Engineer: The target is a NifB/NifX family molybdenum-iron cluster-binding protein from an uncultured Cohaesibacter species, possibly just one domain of it.

Target: MKIAISTTGNDLSAPVEPKFGRTPYFLIFDTETNTFELIENTMREATGGAGIKAAETIVKRKAQCVITGDCGPKALHALKRSGIKILSAKDVLVSEAIDLCHSNALIEL

Starting minibinder: SEEDERKMRRGLRAAREQIRQLRELVRELRGMRNAPEEEKERAKRLVRLAEGFALYFLEVARRNAPSEELKERIRRIMERIRRYVDRVLEEMR

Predicted starting complex, target first:
Amino acid sequence: MKIAISTTGNDLSAPVEPKFGRTPYFLIFDTETNTFELIENTMREATGGAGIKAAETIVKRKAQCVITGDCGPKALHALKRSGIKILSAKDVLVSEAIDLCHSNALIEL
Amino acid sequence: SEEDERKMRRGLRAAREQIRQLRELVRELRGMRNAPEEEKERAKRLVRLAEGFALYFLEVARRNAPSEELKERIRRIMERIRRYVDRVLEEMR
Repeated sequence: MKIAISTTGNDLSAPVEPKFGRTPYFLIFDTETNTFELIENTMREATGGAGIKAAETIVKRKAQCVITGDCGPKALHALKRSGIKILSAKDVLVSEAIDLCHSNALIEL
Repeated sequence: SEEDERKMRRGLRAAREQIRQLRELVRELRGMRNAPEEEKERAKRLVRLAEGFALYFLEVARRNAPSEELKERIRRIMERIRRYVDRVLEEMR
């Protein structure tokens, strides 16, 4: 399973980024291979549609789950329409979000 | 317990994969002596992430290890990884 996490890209001790469309990076972790990739969110400063473009990036990478803070209604709809689960992780470190996801303790949006 | 040992083995396996990825990323970073700063900074970021995952999975393994001796051996491996990465990143400043 591929999990996408909103992040600054610095390390796993950073908090999950609070806004899906404005996050600098998405960390894509593959739970089957135990490998990761880091994807820059190049449209994070767009004057409109940043969330939709971020959602397109996630869909292209075939993530099945997104862990993020807030997610705007248009981006949320686009992710859900593509069958992607969105989990809320406010005030949580990236490392903690991974743990909480495995324990099914995160709130689905 | 049997569940604890299973969790330890999964953690060690995942850590092993991340250490492999870490070594590859360090090799790439060291080959970037003359690369643009933006490319070096991205490579340093990837090294820190791989270190983070390796330490995370080693901690999962350590928590579930059946003996204090094994827990301490895992802790020492974690410290070696931290020192190694710190040294690499300092070399590439």

What is the site like?

Analyst: The target's strands present hydrophobic Leu27, Phe29, Phe36 and Leu38 alongside polar Asn34. Loop residues including Asn10 and Leu12 border them, as does a helix bearing Ser95, Ile98, Asp99 and His102. Two binder helices cover this surface. All structures and binding effects here are computed, and none has been tested experimentally.

Engineer: The first trial makes G52W and F57Y in the binder's second helix. What happens?

Analyst: Predicted affinity falls sharply. Binder Gly52 only grazes target Leu12, and Phe57 rests on target Phe29, but the variant has no reliable pose. Tryptophan's bulk or tyrosine's hydroxyl could be responsible.

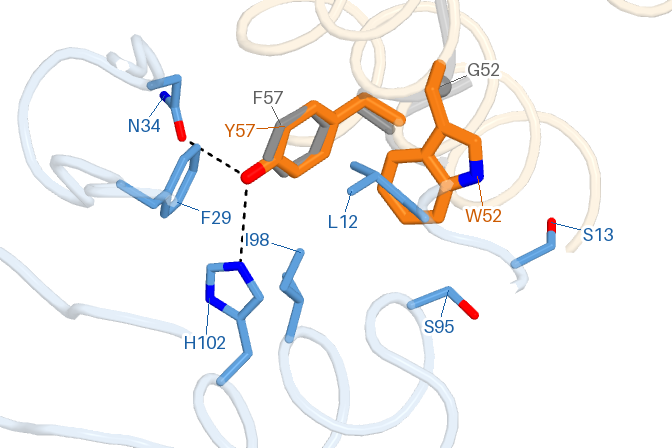
G52W and F57Y near target Leu12 and Phe29, with old side chains gray, new ones orange and target residues blue. In every panel, a dashed line is a polar contact in that particular model; the text follows the consensus of the predictions, so the two can differ.

Engineer: What about R48L with L49Q?

Analyst: Predicted binding is greatly reduced, with no convincing placement. Binder Arg48 hardly reaches target Asn10, whereas Leu49 lies against target Asp11, Phe36 and Leu38. Making that largely hydrophobic contact polar is the likelier problem, though neither mutation is isolated.

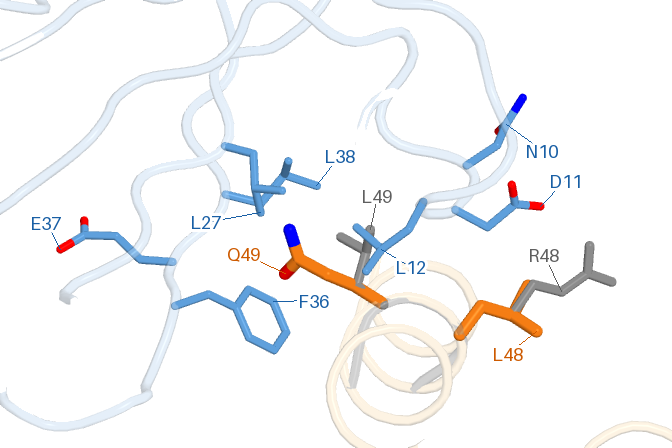
R48L and L49Q, overlaid on the earlier pose, near target Asn10, Phe36 and Leu38.

Engineer: And Q18D, in the first helix?

Analyst: It is expected to hurt badly. Binder Gln18 hydrogen-bonds to the backbone of target Asn34, and with aspartate the docking becomes uncertain. The shorter, charged side chain probably cannot replace that amide.

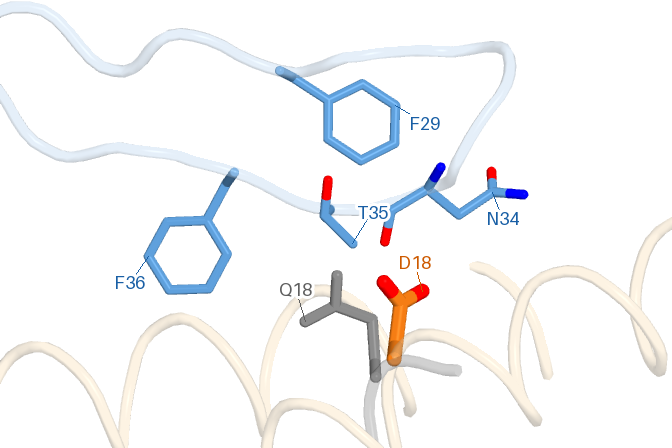
Q18D beside target Asn34 and Phe36.

Engineer: How does A50I fare?

Analyst: The modelled interaction gets much weaker. Binder Ala50 sits against target Phe36, and isoleucine leaves no dependable pose. There may be too little room for a branched side chain.

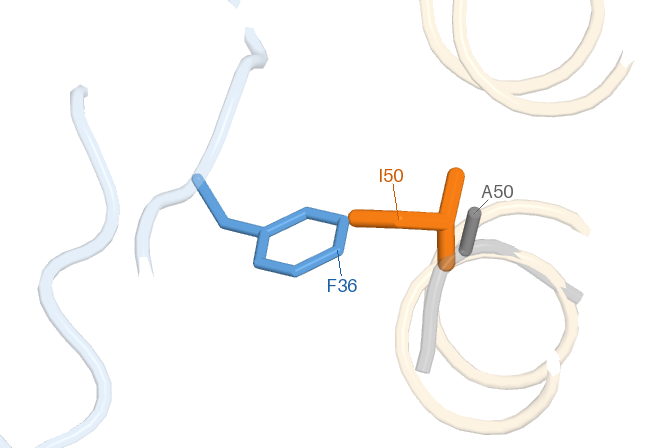
A50I, overlaid on the earlier pose, beside target Phe36.

Engineer: What do L46N and Y56H do?

Analyst: Predicted binding is improved, and this becomes the incumbent. Binder Leu46 lies on target Leu38, while Asn46 only brushes Leu38 and Phe36. Binder His56 keeps tyrosine's hydrogen bond to target Asp99 and trades contact with Ile98 for Ser95. The smaller ring may suit this polar patch, but other contacts disappear, including binder Arg42's bond to the target backbone. The contacts don't clearly explain the gain, and neither mutation can take sole credit.

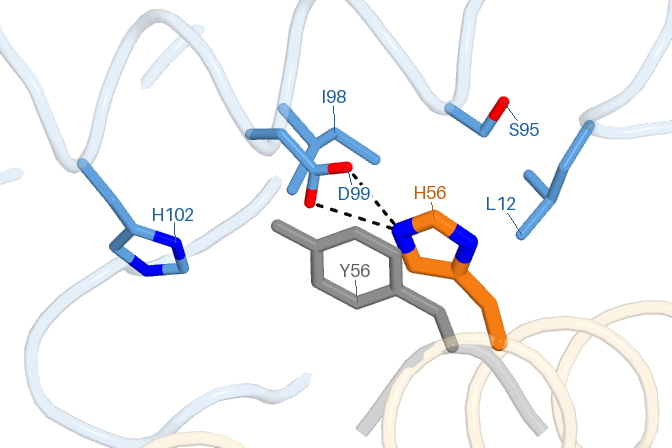
Y56H near target Ser95, Ile98 and Asp99.

Engineer: With those carried forward, what about E17L?

Analyst: Predicted affinity falls. Leucine touches target Asn34 as glutamate does, but binder Ala14 loses its contact there and Gln18 its backbone hydrogen bond. A hydrophobic side chain may unsettle this polar edge.

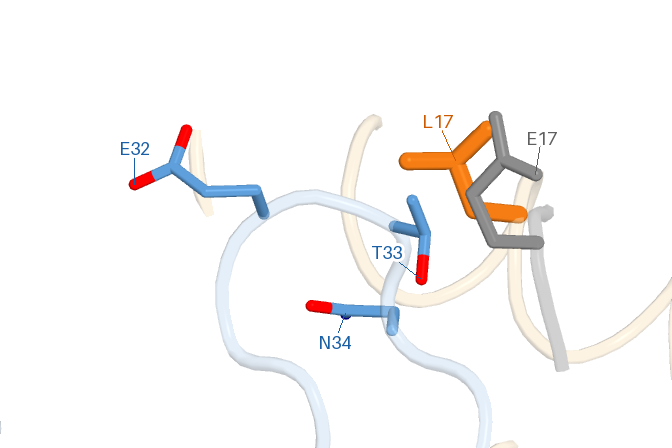
E17L beside target Thr33 and Asn34.

Engineer: And L25F with F53Y?

Analyst: The pair is expected to hurt greatly, and no trustworthy complex emerges. Binder Leu25 meets target Phe36, while Phe53 nestles among target Leu12, Leu27, Phe29, Phe36 and Ile98. Burying a hydroxyl there could be costly, as could extra bulk at position 25.

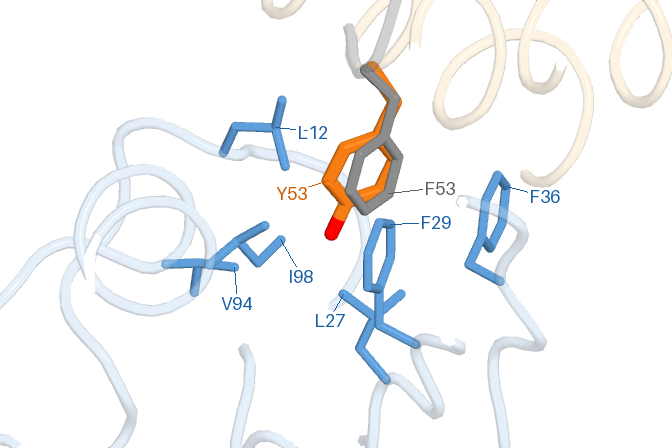
F53Y among target Leu12, Leu27, Phe29, Phe36 and Ile98.

Engineer: What does H56S do?

Analyst: Predicted binding drops steeply. Binder His56 touches target Ser95 and bonds to Asp99, whereas serine makes no lasting contact, presumably being too short. Binder Glu38 also ends up near target Glu40, a potentially repulsive pairing.

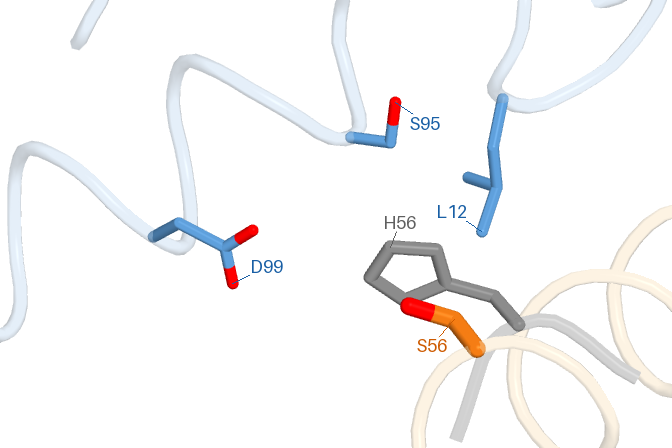
H56S near target Ser95 and Asp99.

Engineer: How about A50Q?

Analyst: The modelled interaction weakens substantially. Glutamine still touches target Phe36, but binder Gln21 loses its hydrogen bond to that residue's backbone, and Ala14 and Glu17 leave target Asn34. Despite new contacts with the target's loop, the longer side chain seems to push the first helix out of place.

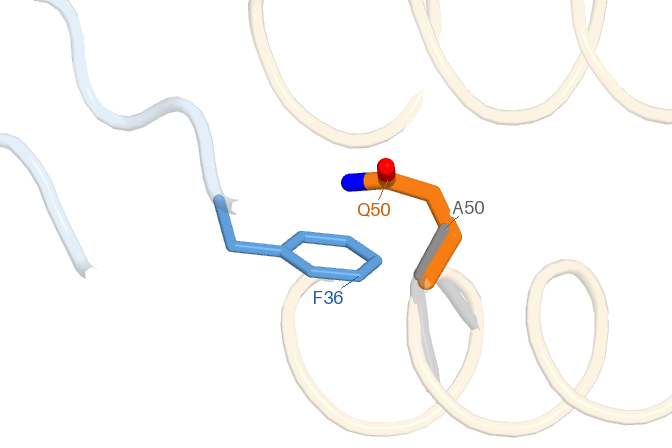
A50Q against target Phe36.

Engineer: And A14I with E17V?

Analyst: Predicted binding is reduced. Both positions still touch target Asn34, and binder Arg45 gains contact with target Gly9, so the contacts offer no clear explanation. Both replacements are beta-branched, which generally suits helices less well.

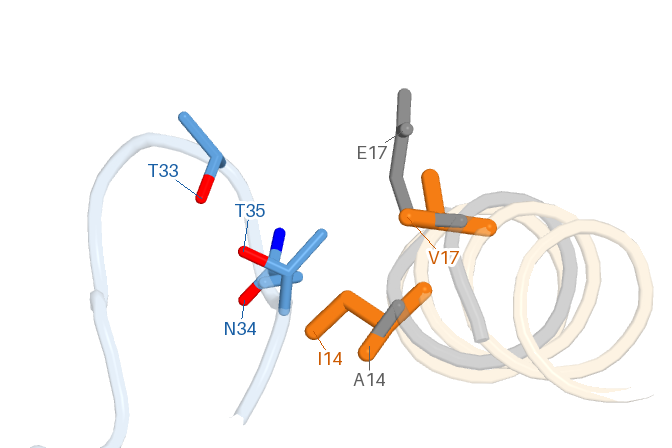
A14I and E17V near target Thr33 and Asn34.

Engineer: What happens with R45E and F53W?

Analyst: Predicted affinity falls a long way, and the binder's placement is uncertain. Binder Arg45 hydrogen-bonds to target Asn10 and lies along Tyr25 and Leu38. Glutamate shortens that side chain and reverses its charge, while tryptophan may overfill the hydrophobic pocket holding binder Phe53. Either could suffice.

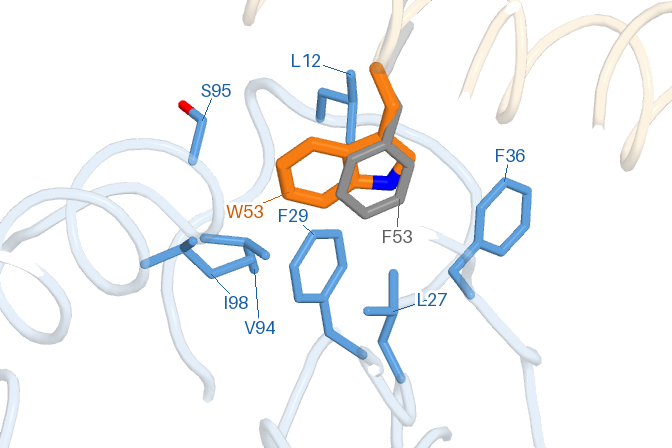
F53W among target Leu12, Leu27, Phe29, Phe36 and Ile98.

Engineer: And A50S?

Analyst: This is expected to help, giving a new incumbent. Serine keeps alanine's contact with target Phe36. Binder Phe57 gains contact with target His102, while binder Glu17 stops packing against target Asn34. Serine is apparently small enough to fit where isoleucine and glutamine are not, and may subtly reseat the helices. No hydrogen bond from it to the target explains the gain.

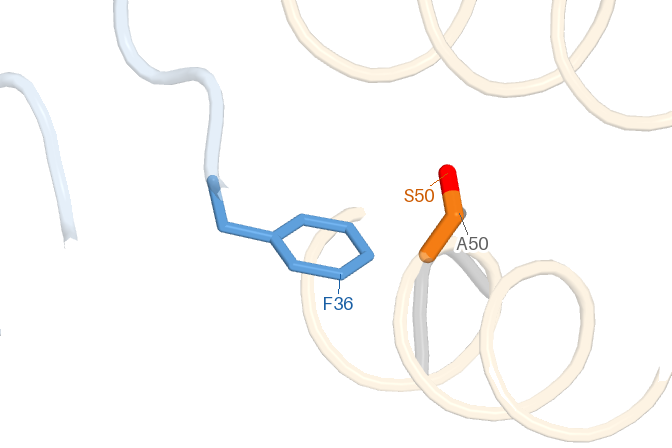
A50S against target Phe36.

Engineer: Keeping binder Ser50, what does Q18R do?

Analyst: The modelled interaction gets far weaker, with no credible pose. Binder Gln18 bonds to target Asn34's backbone and touches Phe36. Since both shorter aspartate and longer arginine fare poorly, glutamine's length and neutral amide probably matter.

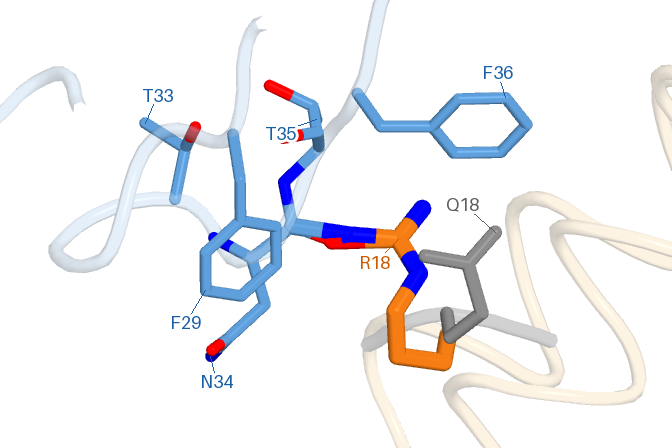
Q18R near target Asn34 and Phe36.

Engineer: What about R10T with H56S?

Analyst: Predicted binding is heavily reduced, and the docking is unresolved. Binder Arg10 rests on target His102, and His56 bonds to target Asp99. Both replacements are shorter, but H56S alone already hurts the earlier incumbent, so threonine's effect is unclear.

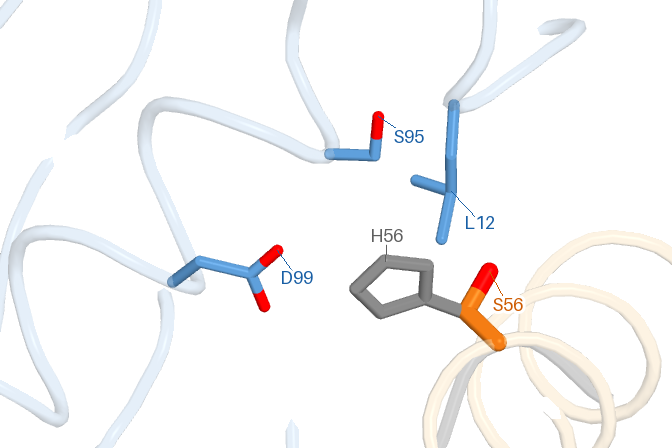
H56S, overlaid on the earlier pose, near target Ser95 and Asp99.

Engineer: And Q21V with S50A?

Analyst: Predicted affinity drops markedly. Binder Gln21 lies against target Thr35 and Phe36 and bonds to the latter's backbone. Valine cannot make that bond and scarcely reaches Phe36, and binder Ala14 and Glu17 lose their contacts around target Asn34. Alanine still touches target Phe36, but reverses a favorable mutation, so both changes may contribute.

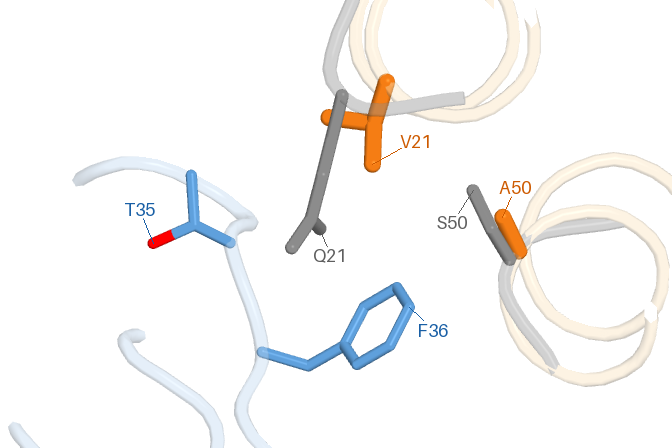
Q21V and S50A near target Thr35 and Phe36.

Engineer: How do L25I and L49T fare?

Analyst: They are expected to hurt considerably, leaving no well-defined complex. Both binder leucines touch target Phe36, and Leu49 also meets target Gly9 and Leu38. Isoleucine changes the shape and threonine is shorter and more polar, so either might loosen the packing.

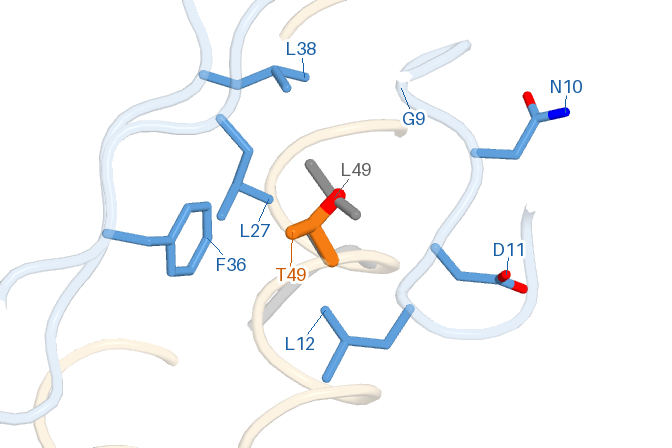
L49T near target Gly9, Phe36 and Leu38.

Engineer: What about Q21N with F57I?

Analyst: The modelled interaction becomes much weaker, again without a reliable pose. Asparagine may fall short of target Phe36's backbone, which binder Gln21 reaches. Isoleucine also removes the ring that binder Phe57 sets against target Phe29, Ile98 and His102. Their effects cannot be separated.

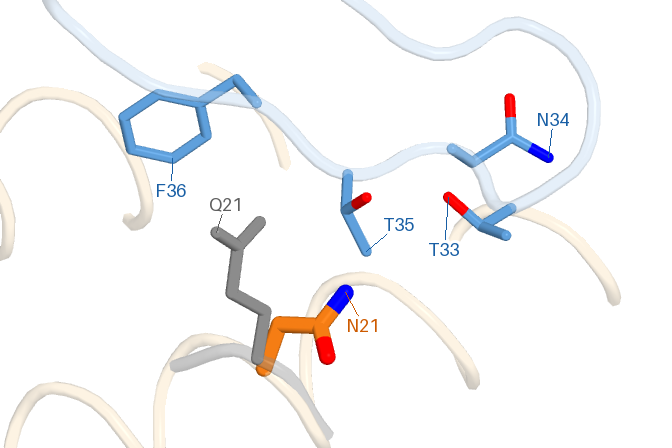
Q21N, overlaid on the earlier pose, near target Thr35 and Phe36.

Engineer: Which design comes out best overall?

Analyst: The one carrying L46N, Y56H and A50S. Its predicted binding is greatly improved over the start, and its interface is modelled with confidence.

Final design: SEEDERKMRRGLRAAREQIRQLRELVRELRGMRNAPEEEKERAKRNVRLSEGFALHFLEVARRNAPSEELKERIRRIMERIRRYVDRVLEEMR

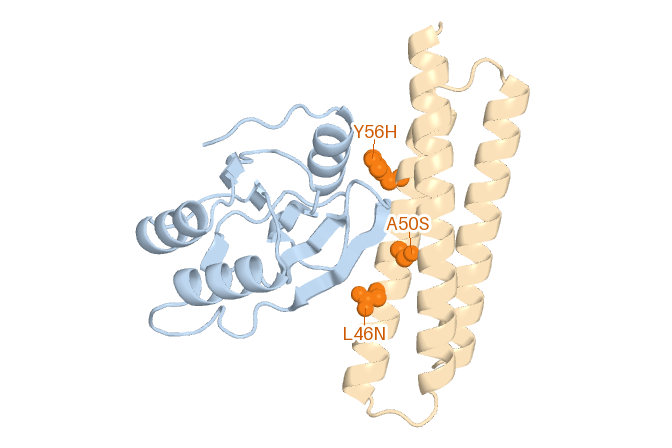
The final complex, with the target pale blue, the binder pale orange and side chains that differ from the start as orange spheres.

Engineer: So what does this target want from a binder?

Analyst: The predictions favor a closely fitted hydrophobic center with polar anchors around it. Binder Phe53 fills the pocket, Leu25 and Leu49 cover target Phe36, and Phe57 spans target Phe29, Ile98 and His102. Evidence for these comes from paired mutations, so their individual importance is less certain.

Around them, the predictions favor glutamines at binder positions 18 and 21 for bonding to the target's strand backbone, Glu17 beside target Asn34, and Arg45 reaching target Asn10 and Tyr25. Position 56 needs to reach target Asp99, with histidine, introduced alongside Asn46, faring best. Position 50 needs a small side chain, preferably serine. Avoid bulk at 50, charge at 18, hydrophobic replacements at 17 and shortened hydrogen-bonding side chains, and be wary of adding size or polarity to the central phenylalanines and leucines.